# A minibinder for an AraC-type DNA-binding protein

How can a small helical protein grip a surface where hydrophobic side chains lie among charges and exposed backbone? It must cover the oily patches while compensating polar groups for the water they lose. That is the problem posed by this site on an AraC-type DNA-binding protein from Alphaproteobacteria.

Target: MLVRLMTGPNGSIIRAIASGESRTGQIARAIGWLKAHFREPFSGPDLAGLAGMSISSFHDHFRRATAMTPLQYQKQLRLQEARKLMLADRLDAAEAGYRVGYDSPSQFSREYRRLFGAPPQRDMGRLRALPQVALAI

Starting binder: NNDDEEEFRKEMRELAEEGFDLVKELEKRGVDLKAIVLLYNAAEHMETADEEEAKKLAKIVREFIKKYKNQ

Backbone model:
Amino acid sequence: MLVRLMTGPNGSIIRAIASGESRTGQIARAIGWLKAHFREPFSGPDLAGLAGMSISSFHDHFRRATAMTPLQYQKQLRLQEARKLMLADRLDAAEAGYRVGYDSPSQFSREYRRLFGAPPQRDMGRLRALPQVALAI
Amino acid sequence: NNDDEEEFRKEMRELAEEGFDLVKELEKRGVDLKAIVLLYNAAEHMETADEEEAKKLAKIVREFIKKYKNQ
């Protein structure tokens, strides 16, 4: 009976329980999904389902592991990628923002400033003047 | 420290935490999933939204707290 449960349609959940999969492993699946899909909107509750957790348990463990909510984590991924695109590929701020999933240049600029302390154009002016960044470009 | 933005952000984080605690309680009670999702999303977004939007989301979270506090 137990072997059949482990091989049935819900076998991945049952195998995780039988193997002793930790909350750390469940959160890692959610993080992996976010890293692959951060450009698209997501539902935190659906991400909790992907991790095999209740909404409140997912929130608590995700924040414990990352110090962030999933939405904060996504925003950080988006903004860091946009910064790389502007540095490496010389994209302007509006294009970089759209590339990473923003639908408003003004929203992108505000959130960028909140995370990095300066708007995109000013941040690029400062960063492109640094020797390490100039060598990488 | 008289930084009004920093005090506002602290207020939003504290209220969001009350919202997340209520999500846990409502799950235990078996409250409708749509209500739980609305509360969770309001609490999560209010921590990062600009001030005007954060105030609107905070109102939603406070209404949930008021509604379910004595049930």
């Amino acid at each position: 009976m137990l072997v059949r449960l482990m091989t049935g349609p819900n076998g991945s959940i049952i195998r995780a329980i039988a193997s002793g999969e930790s909350r750390t492993g469940q959160i890692a699946r959610a993080i992996g999904w976010l890293k692959a899909h951060f450009r698209e909107p997501f539902s935190g509750p659906d991400l909790a389902g992907l991790a095999g957790m209740s909404i409140s348990s997912f929130h608590d463990h995700f924040r414990r592991a990352t110090a962030m909510t999933p939405l904060q984590y996504q925003k950080q991924l988006r903004l860091q990628e946009a910064r790389k695109l502007m540095l490496a590929d010389r994209l302007d701020a509006a294009e970089a923002g759209y590339r990473v999933g923003y639908d408003s240049p003004s929203q992108f600029s505000r959130e960028y400033r909140r995370l990095f302390g300066a708007p995109p154009q000013r941040d690029m002016g400062r960063l492109r003047a640094l020797p390490q960044v100039a060598l990488a470009i | 420290n008289n930084d009004d933005e920093e005090e506002f952000r602290k207020e939003m984080r504290e209220l969001a935490e009350e919202g997340f605690d209520l999500v846990k309680e409502l799950e235990k009670r078996g409250v409708d999933l749509k209500a739980i999702v609305l509360l969770y999303n309001a609490a999560e977004h209010m921590e990062t939204a600009d001030e005007e939007e954060a105030k609107k989301l905070a109102k939603i979270v406070r209404e949930f707290i008021k509604k379910y506090k004595n049930q």

Every structure and effect on binding here is computed rather than measured. Each round modifies the template, meaning the best design so far, and only improvements carry forward. Residues belong to the binder unless marked as the target's.

## Helix 2 and its neighbours

Round 1. How would M46A, T48V and D50E change engagement with the target?

Prediction: They strengthen it, giving a new template. Val48 packs against target Leu71 and Lys75, whereas threonine met target Gln72 and Lys75. In the adjoining loop, Glu50 makes a salt bridge to target Arg110, which the shorter aspartate only grazed. Either could help, though neither is tested alone. Position 46 has no steady contact, and Glu47 loses its bridge to target Arg63.

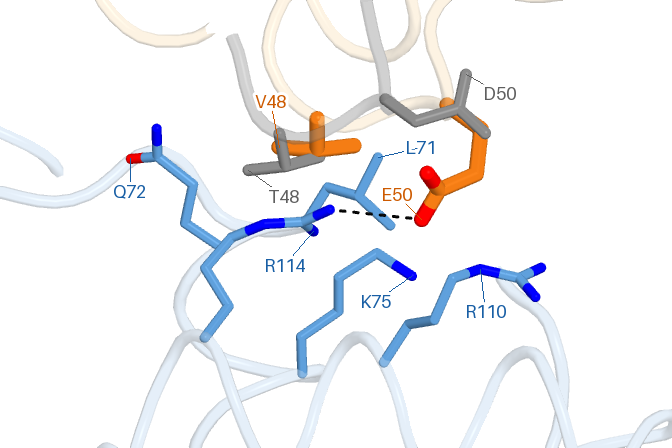
T48V and D50E (old side chains gray, new orange) beside target Leu71, Lys75 and Arg110 (blue). The close-ups each come from a single predicted structure, whose polar contacts are dashed; a bond that most other predictions lack is treated as absent in the text.

Round 2. Would F20S with E44Q be expected to raise or lower binding?

Prediction: Lower it greatly, leaving no reliable bound arrangement. In the template, Phe20 on helix 1 rests against target His59 and Thr69, while Glu44 on helix 2 hydrogen-bonds to target Thr69 and the Leu71 backbone. Losing the ring, the charge or both may be responsible.

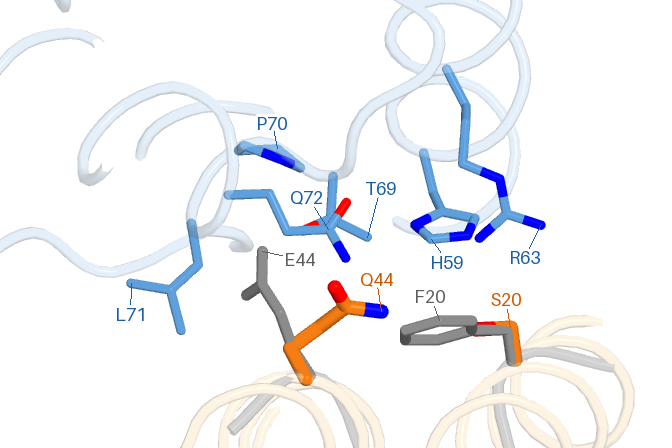
F20S and E44Q, overlaid on the template's pose, near target His59, Thr69 and Leu71.

Round 3. What does E44V do to affinity?

Prediction: Reduces it sharply, and the binder's placement becomes uncertain. Valine's short, nonpolar side chain cannot make glutamate's hydrogen bonds, which probably explains the loss.

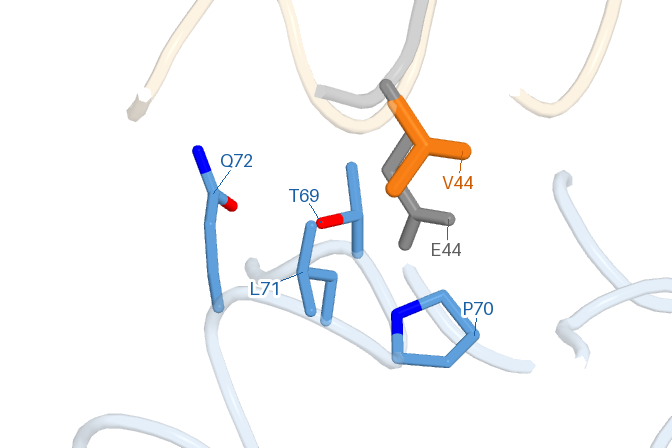
E44V, overlaid on the template's pose, near target Thr69 and Leu71.

## Helix 1, helix 2 and the loop

Round 4. How would binding shift with R9L and E27Q?

Prediction: It would likely weaken greatly, with no dependable docking. On helix 1, Arg9 lies near target Arg114, and Glu27 hydrogen-bonds to the backbone of target Ile55 and Ser56 and to that serine's side chain. A carboxylate may suit this cluster better than a neutral amide, although R9L could share the blame.

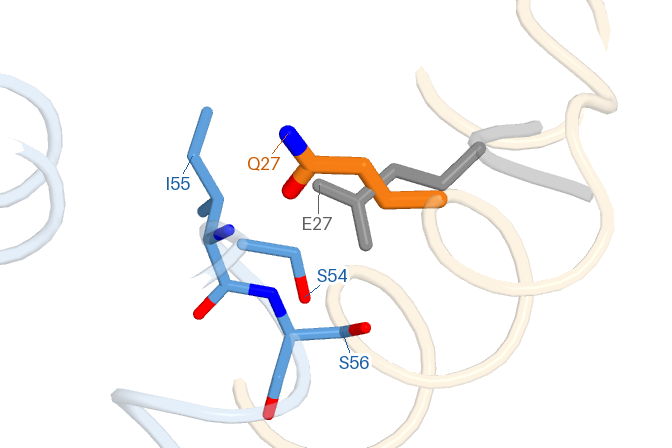
E27Q, overlaid on the template's pose, near target Ile55 and Ser56.

Round 5. Is the combination E27L, E47Y and E50W affinity-enhancing, affinity-reducing or affinity-neutral?

Prediction: Strongly affinity-reducing, with the new contacts uncertain. Bulky, largely hydrophobic groups replace glutamates that bond to the target's Ile55–Ser56 segment, Gln72 and Arg110, respectively, plausibly leaving those partners unsatisfied.

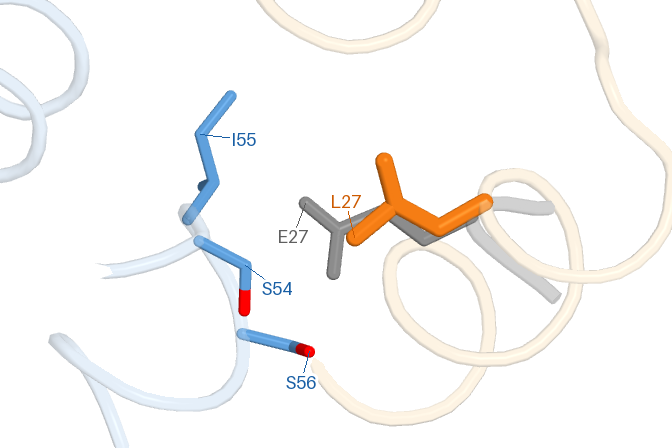
E27L, overlaid on the template's pose, near target Ile55 and Ser56.

Round 6. Do R13Y, E17R and V37I improve, impair or maintain binding?

Prediction: They likely impair it. Arg17 turns a salt bridge with target Arg63 into an encounter between positive charges, the most plausible cause. Ile37 keeps valine's contact with target Pro45, position 13 stays unengaged, and Val48 loses target Lys75.

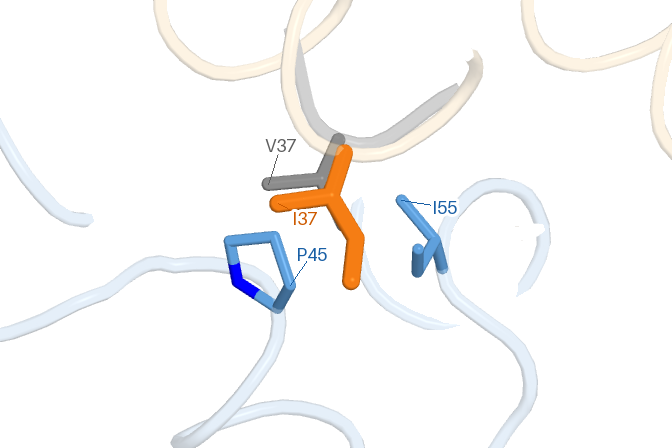
V37I beside target Pro45 and Ile55.

Round 7. How would E47Y and E50D change engagement?

Prediction: They leave it about the same, so the template stands. Tyr47 lies against target Gln72 instead of hydrogen-bonding to it. Asp50 keeps the bridge to target Arg110, suggesting that either acid can serve here.

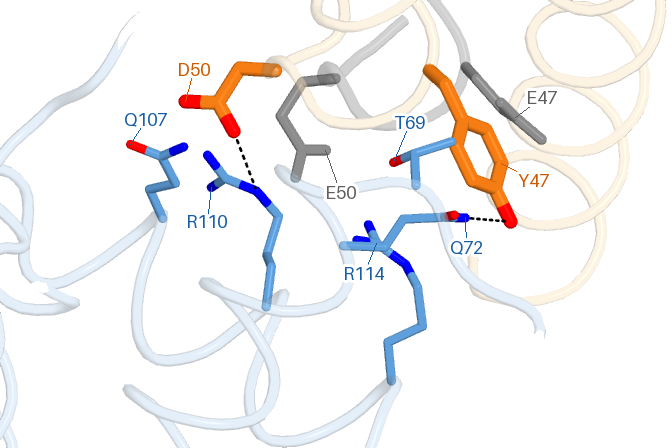
E47Y and E50D beside target Gln72, Gln107 and Arg110.

## Around target Ile55

Round 8. Would E27F, I36V and Y40T raise or lower binding?

Prediction: Lower it severely, and no convincing complex emerges. Phenylalanine cannot replace Glu27's hydrogen bonds. Threonine lacks the Tyr40 ring, which spans target Pro45, Ile55 and His59 from helix 2. Ile36 only skims target Ile55, so it seems the lesser suspect.

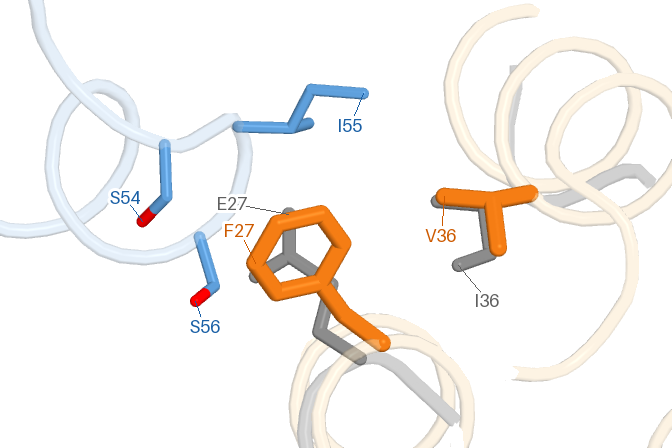
E27F and I36V, overlaid on the template's pose, near target Ile55 and Ser56.

Round 9. What does L33Q do to affinity?

Prediction: Raises it, and Gln33 joins the template. Both side chains at this helix 2 position merely brush target Ile55. Elsewhere, Asn41 gains contact with target Pro45 and Glu47 loses its hydrogen bond to target Gln72. These contacts do not clearly explain the gain.

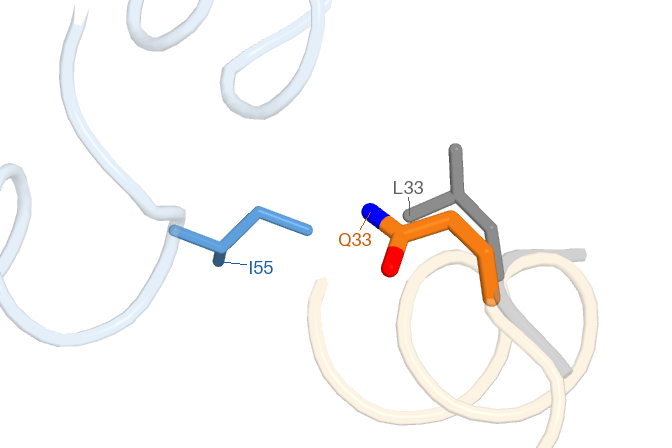
L33Q beside target Ile55.

Round 10. How would binding shift with Y40I and E47Y?

Prediction: It would probably weaken greatly, leaving the binder's position unresolved. Glu47 is now barely engaged, and tyrosine there is tolerated in round 7. Suspicion therefore falls on losing Tyr40's broad packing and its hydrogen bond to target His59.

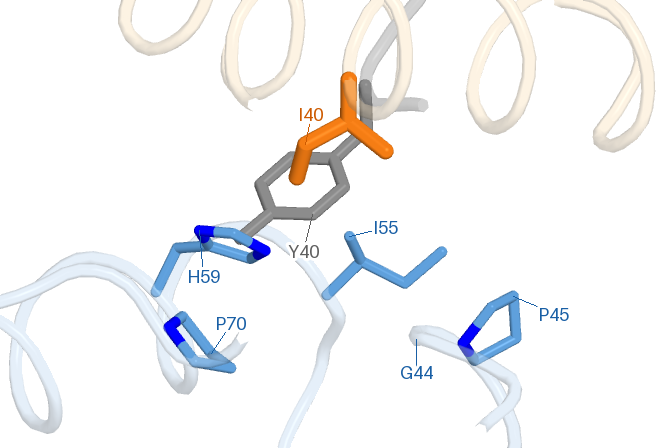
Y40I beside target Pro45, Ile55 and His59.

## The target's arginines and nearby surface

Round 11. Is R9Y affinity-enhancing, affinity-reducing or affinity-neutral?

Prediction: Affinity-reducing. Tyrosine replaces a like-charge pairing with packing against target Arg114, and Glu47 regains its bond to target Gln72. Both look helpful, so the contacts leave this loss unexplained.

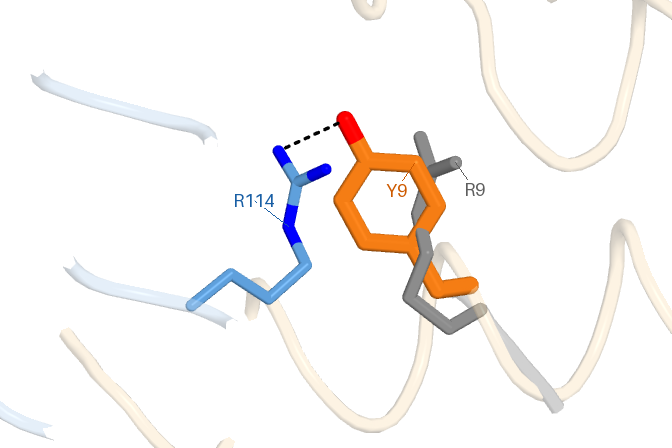
R9Y beside target Arg114.

Round 12. Do E17I, V37P and E50V improve, impair or maintain binding?

Prediction: They likely impair it badly, and the binder shifts. Salt bridges to target Arg63 and Arg110 disappear, though Val50 still touches the latter. Pro37 retains contact with target Pro45, but proline may distort helix 2.

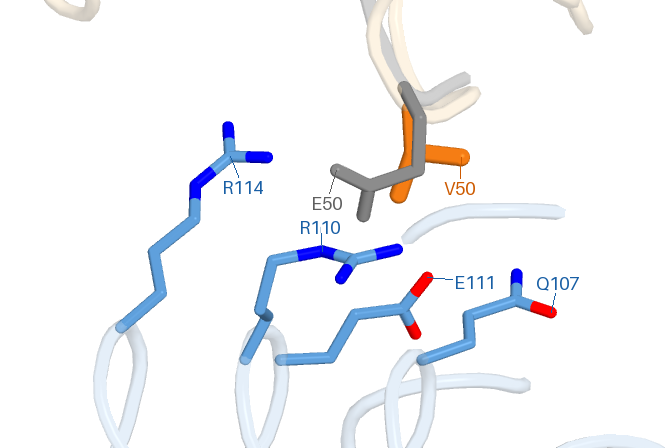
E50V beside target Arg110 and Glu111.

Round 13. How would F20S and V23T change engagement?

Prediction: They weaken it greatly. Ser20 hydrogen-bonds to target His59 but gives up the ring's packing, while Thr23 loosens valine's contact with target Ile55. The new bond apparently cannot repay the hydrophobic surface lost from helix 1.

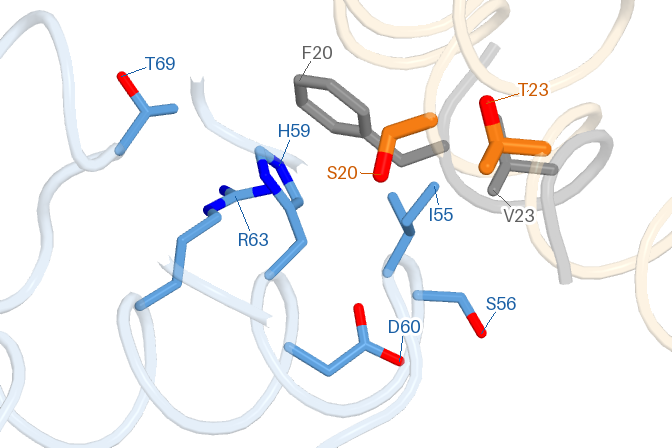
F20S and V23T beside target Ile55, His59 and Thr69.

Round 14. Would E17H with E50I raise or lower binding?

Prediction: Lower it, most likely. His17 scarcely reaches target Arg63, and Ile50 leans on target Arg110 without pairing its charge. Both salt bridges vanish, as does one from Glu5 to target Arg114, suggesting that these arginines favor acidic partners.

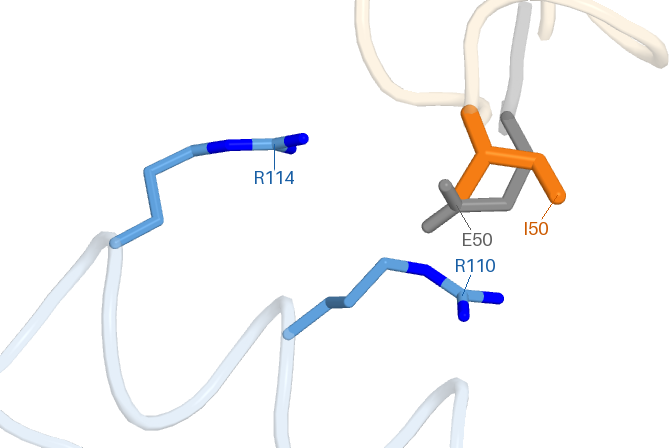
E50I beside target Arg110 and Arg114.

## Around target Pro45, Thr69 and Leu71

Round 15. What do F20Y, K24Q and E44Q do to affinity?

Prediction: Reduce it steeply. Tyr20 keeps target His59 but loses target Thr69, and Gln24 forfeits lysine's bridge to target Asp60. Gln44 still hydrogen-bonds to the target's Leu71 backbone, but no longer to its Thr69. Modest chemical changes may add up.

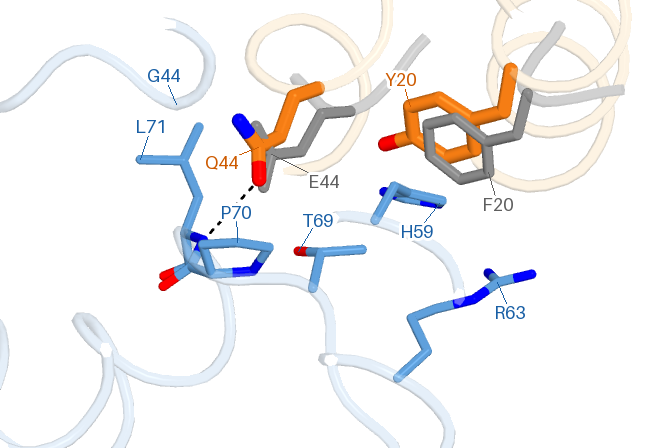
F20Y and E44Q beside target His59, Thr69 and Leu71.

Round 16. How would binding shift with V37L and H45W?

Prediction: It would likely weaken greatly. Leu37 reaches target Ile55 as well as Pro45, and Trp45 keeps histidine's contact with target Leu71. However, Glu27 loses its bond to the target's Ile55 backbone, and Glu44 its packing against target Thr69. The added bulk may unseat both glutamates.

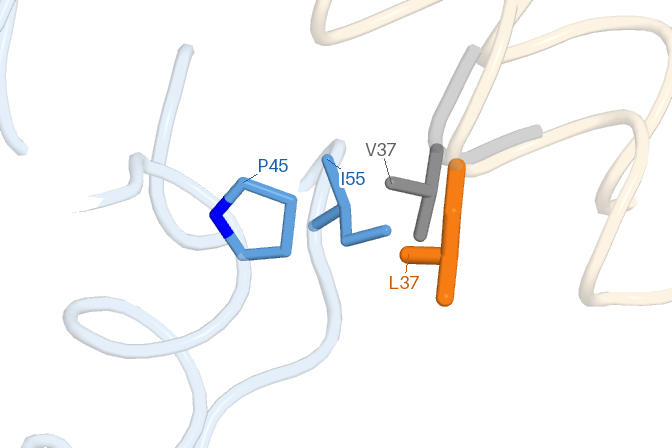
V37L beside target Pro45 and Ile55.

Round 17. Is F20L with E44L affinity-enhancing, affinity-reducing or affinity-neutral?

Prediction: Strongly affinity-reducing, with no trustworthy bound structure. Leucine offers neither Phe20's flat ring nor Glu44's hydrogen bonds. Round 3 suggests that losing the glutamate could suffice.

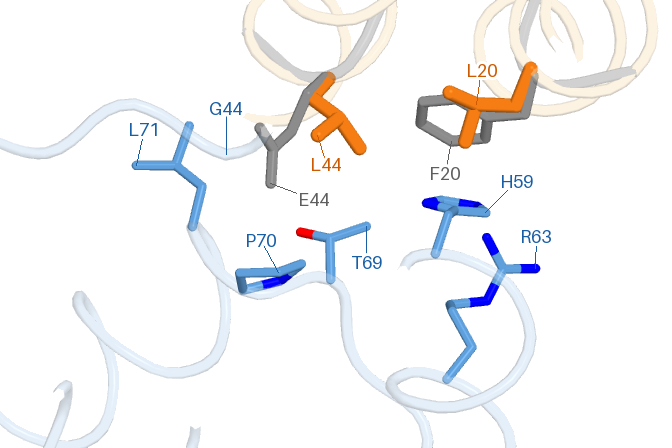
F20L and E44L, overlaid on the template's pose, near target His59, Thr69 and Leu71.

Round 18. Do E47M and E63K improve, impair or maintain binding?

Prediction: They likely improve it, and both are kept. Met47 only grazes target Gln72, much as glutamate did, and binder position 63, on helix 3, has no lasting contact before or after. The contacts offer no clear explanation, and neither substitution can be credited alone.

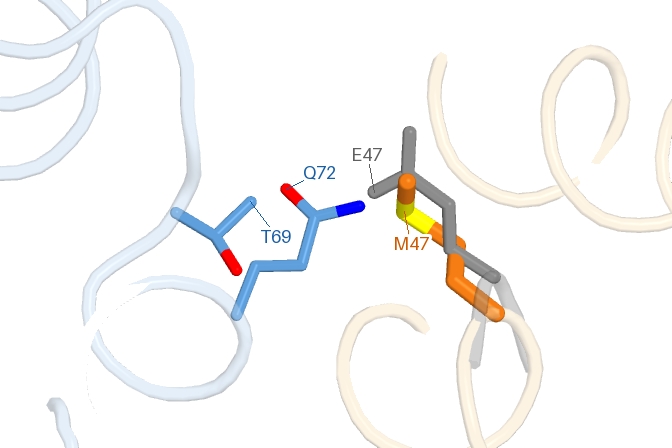
E47M beside target Thr69 and Gln72.

## The whole interface

The best design combines L33Q, M46A, E47M, T48V, D50E and E63K, and is predicted to bind far better than the start.

Final binder: NNDDEEEFRKEMRELAEEGFDLVKELEKRGVDQKAIVLLYNAAEHAMVAEEEEAKKLAKIVRKFIKKYKNQ

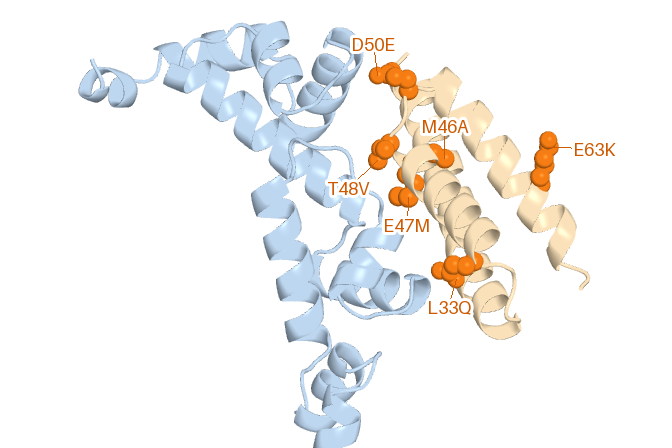
The final complex, with the target pale blue, the binder pale orange and substituted side chains as orange spheres.

The predictions favor glutamates at binder positions 27 and 44, hydrogen-bonding to the target backbone at Ile55–Ser56 and Leu71. Of these, only Glu44 is tested alone. They also favor aromatic Phe20 and Tyr40 around target His59, compact Val37 against target Pro45, and His45 and Val48 against target Leu71.

Around this core, the preferred charges are complementary: acids at 5, 17 and 50 for the target's arginines, and Lys24 for target Asp60. At the margin, glutamine outperforms leucine at 33, and arginine outperforms tyrosine at 9.

The predictions disfavor replacing the backbone-binding glutamates, shrinking the aromatics, removing the acids at 17 and 50, or enlarging 37 and 45 together.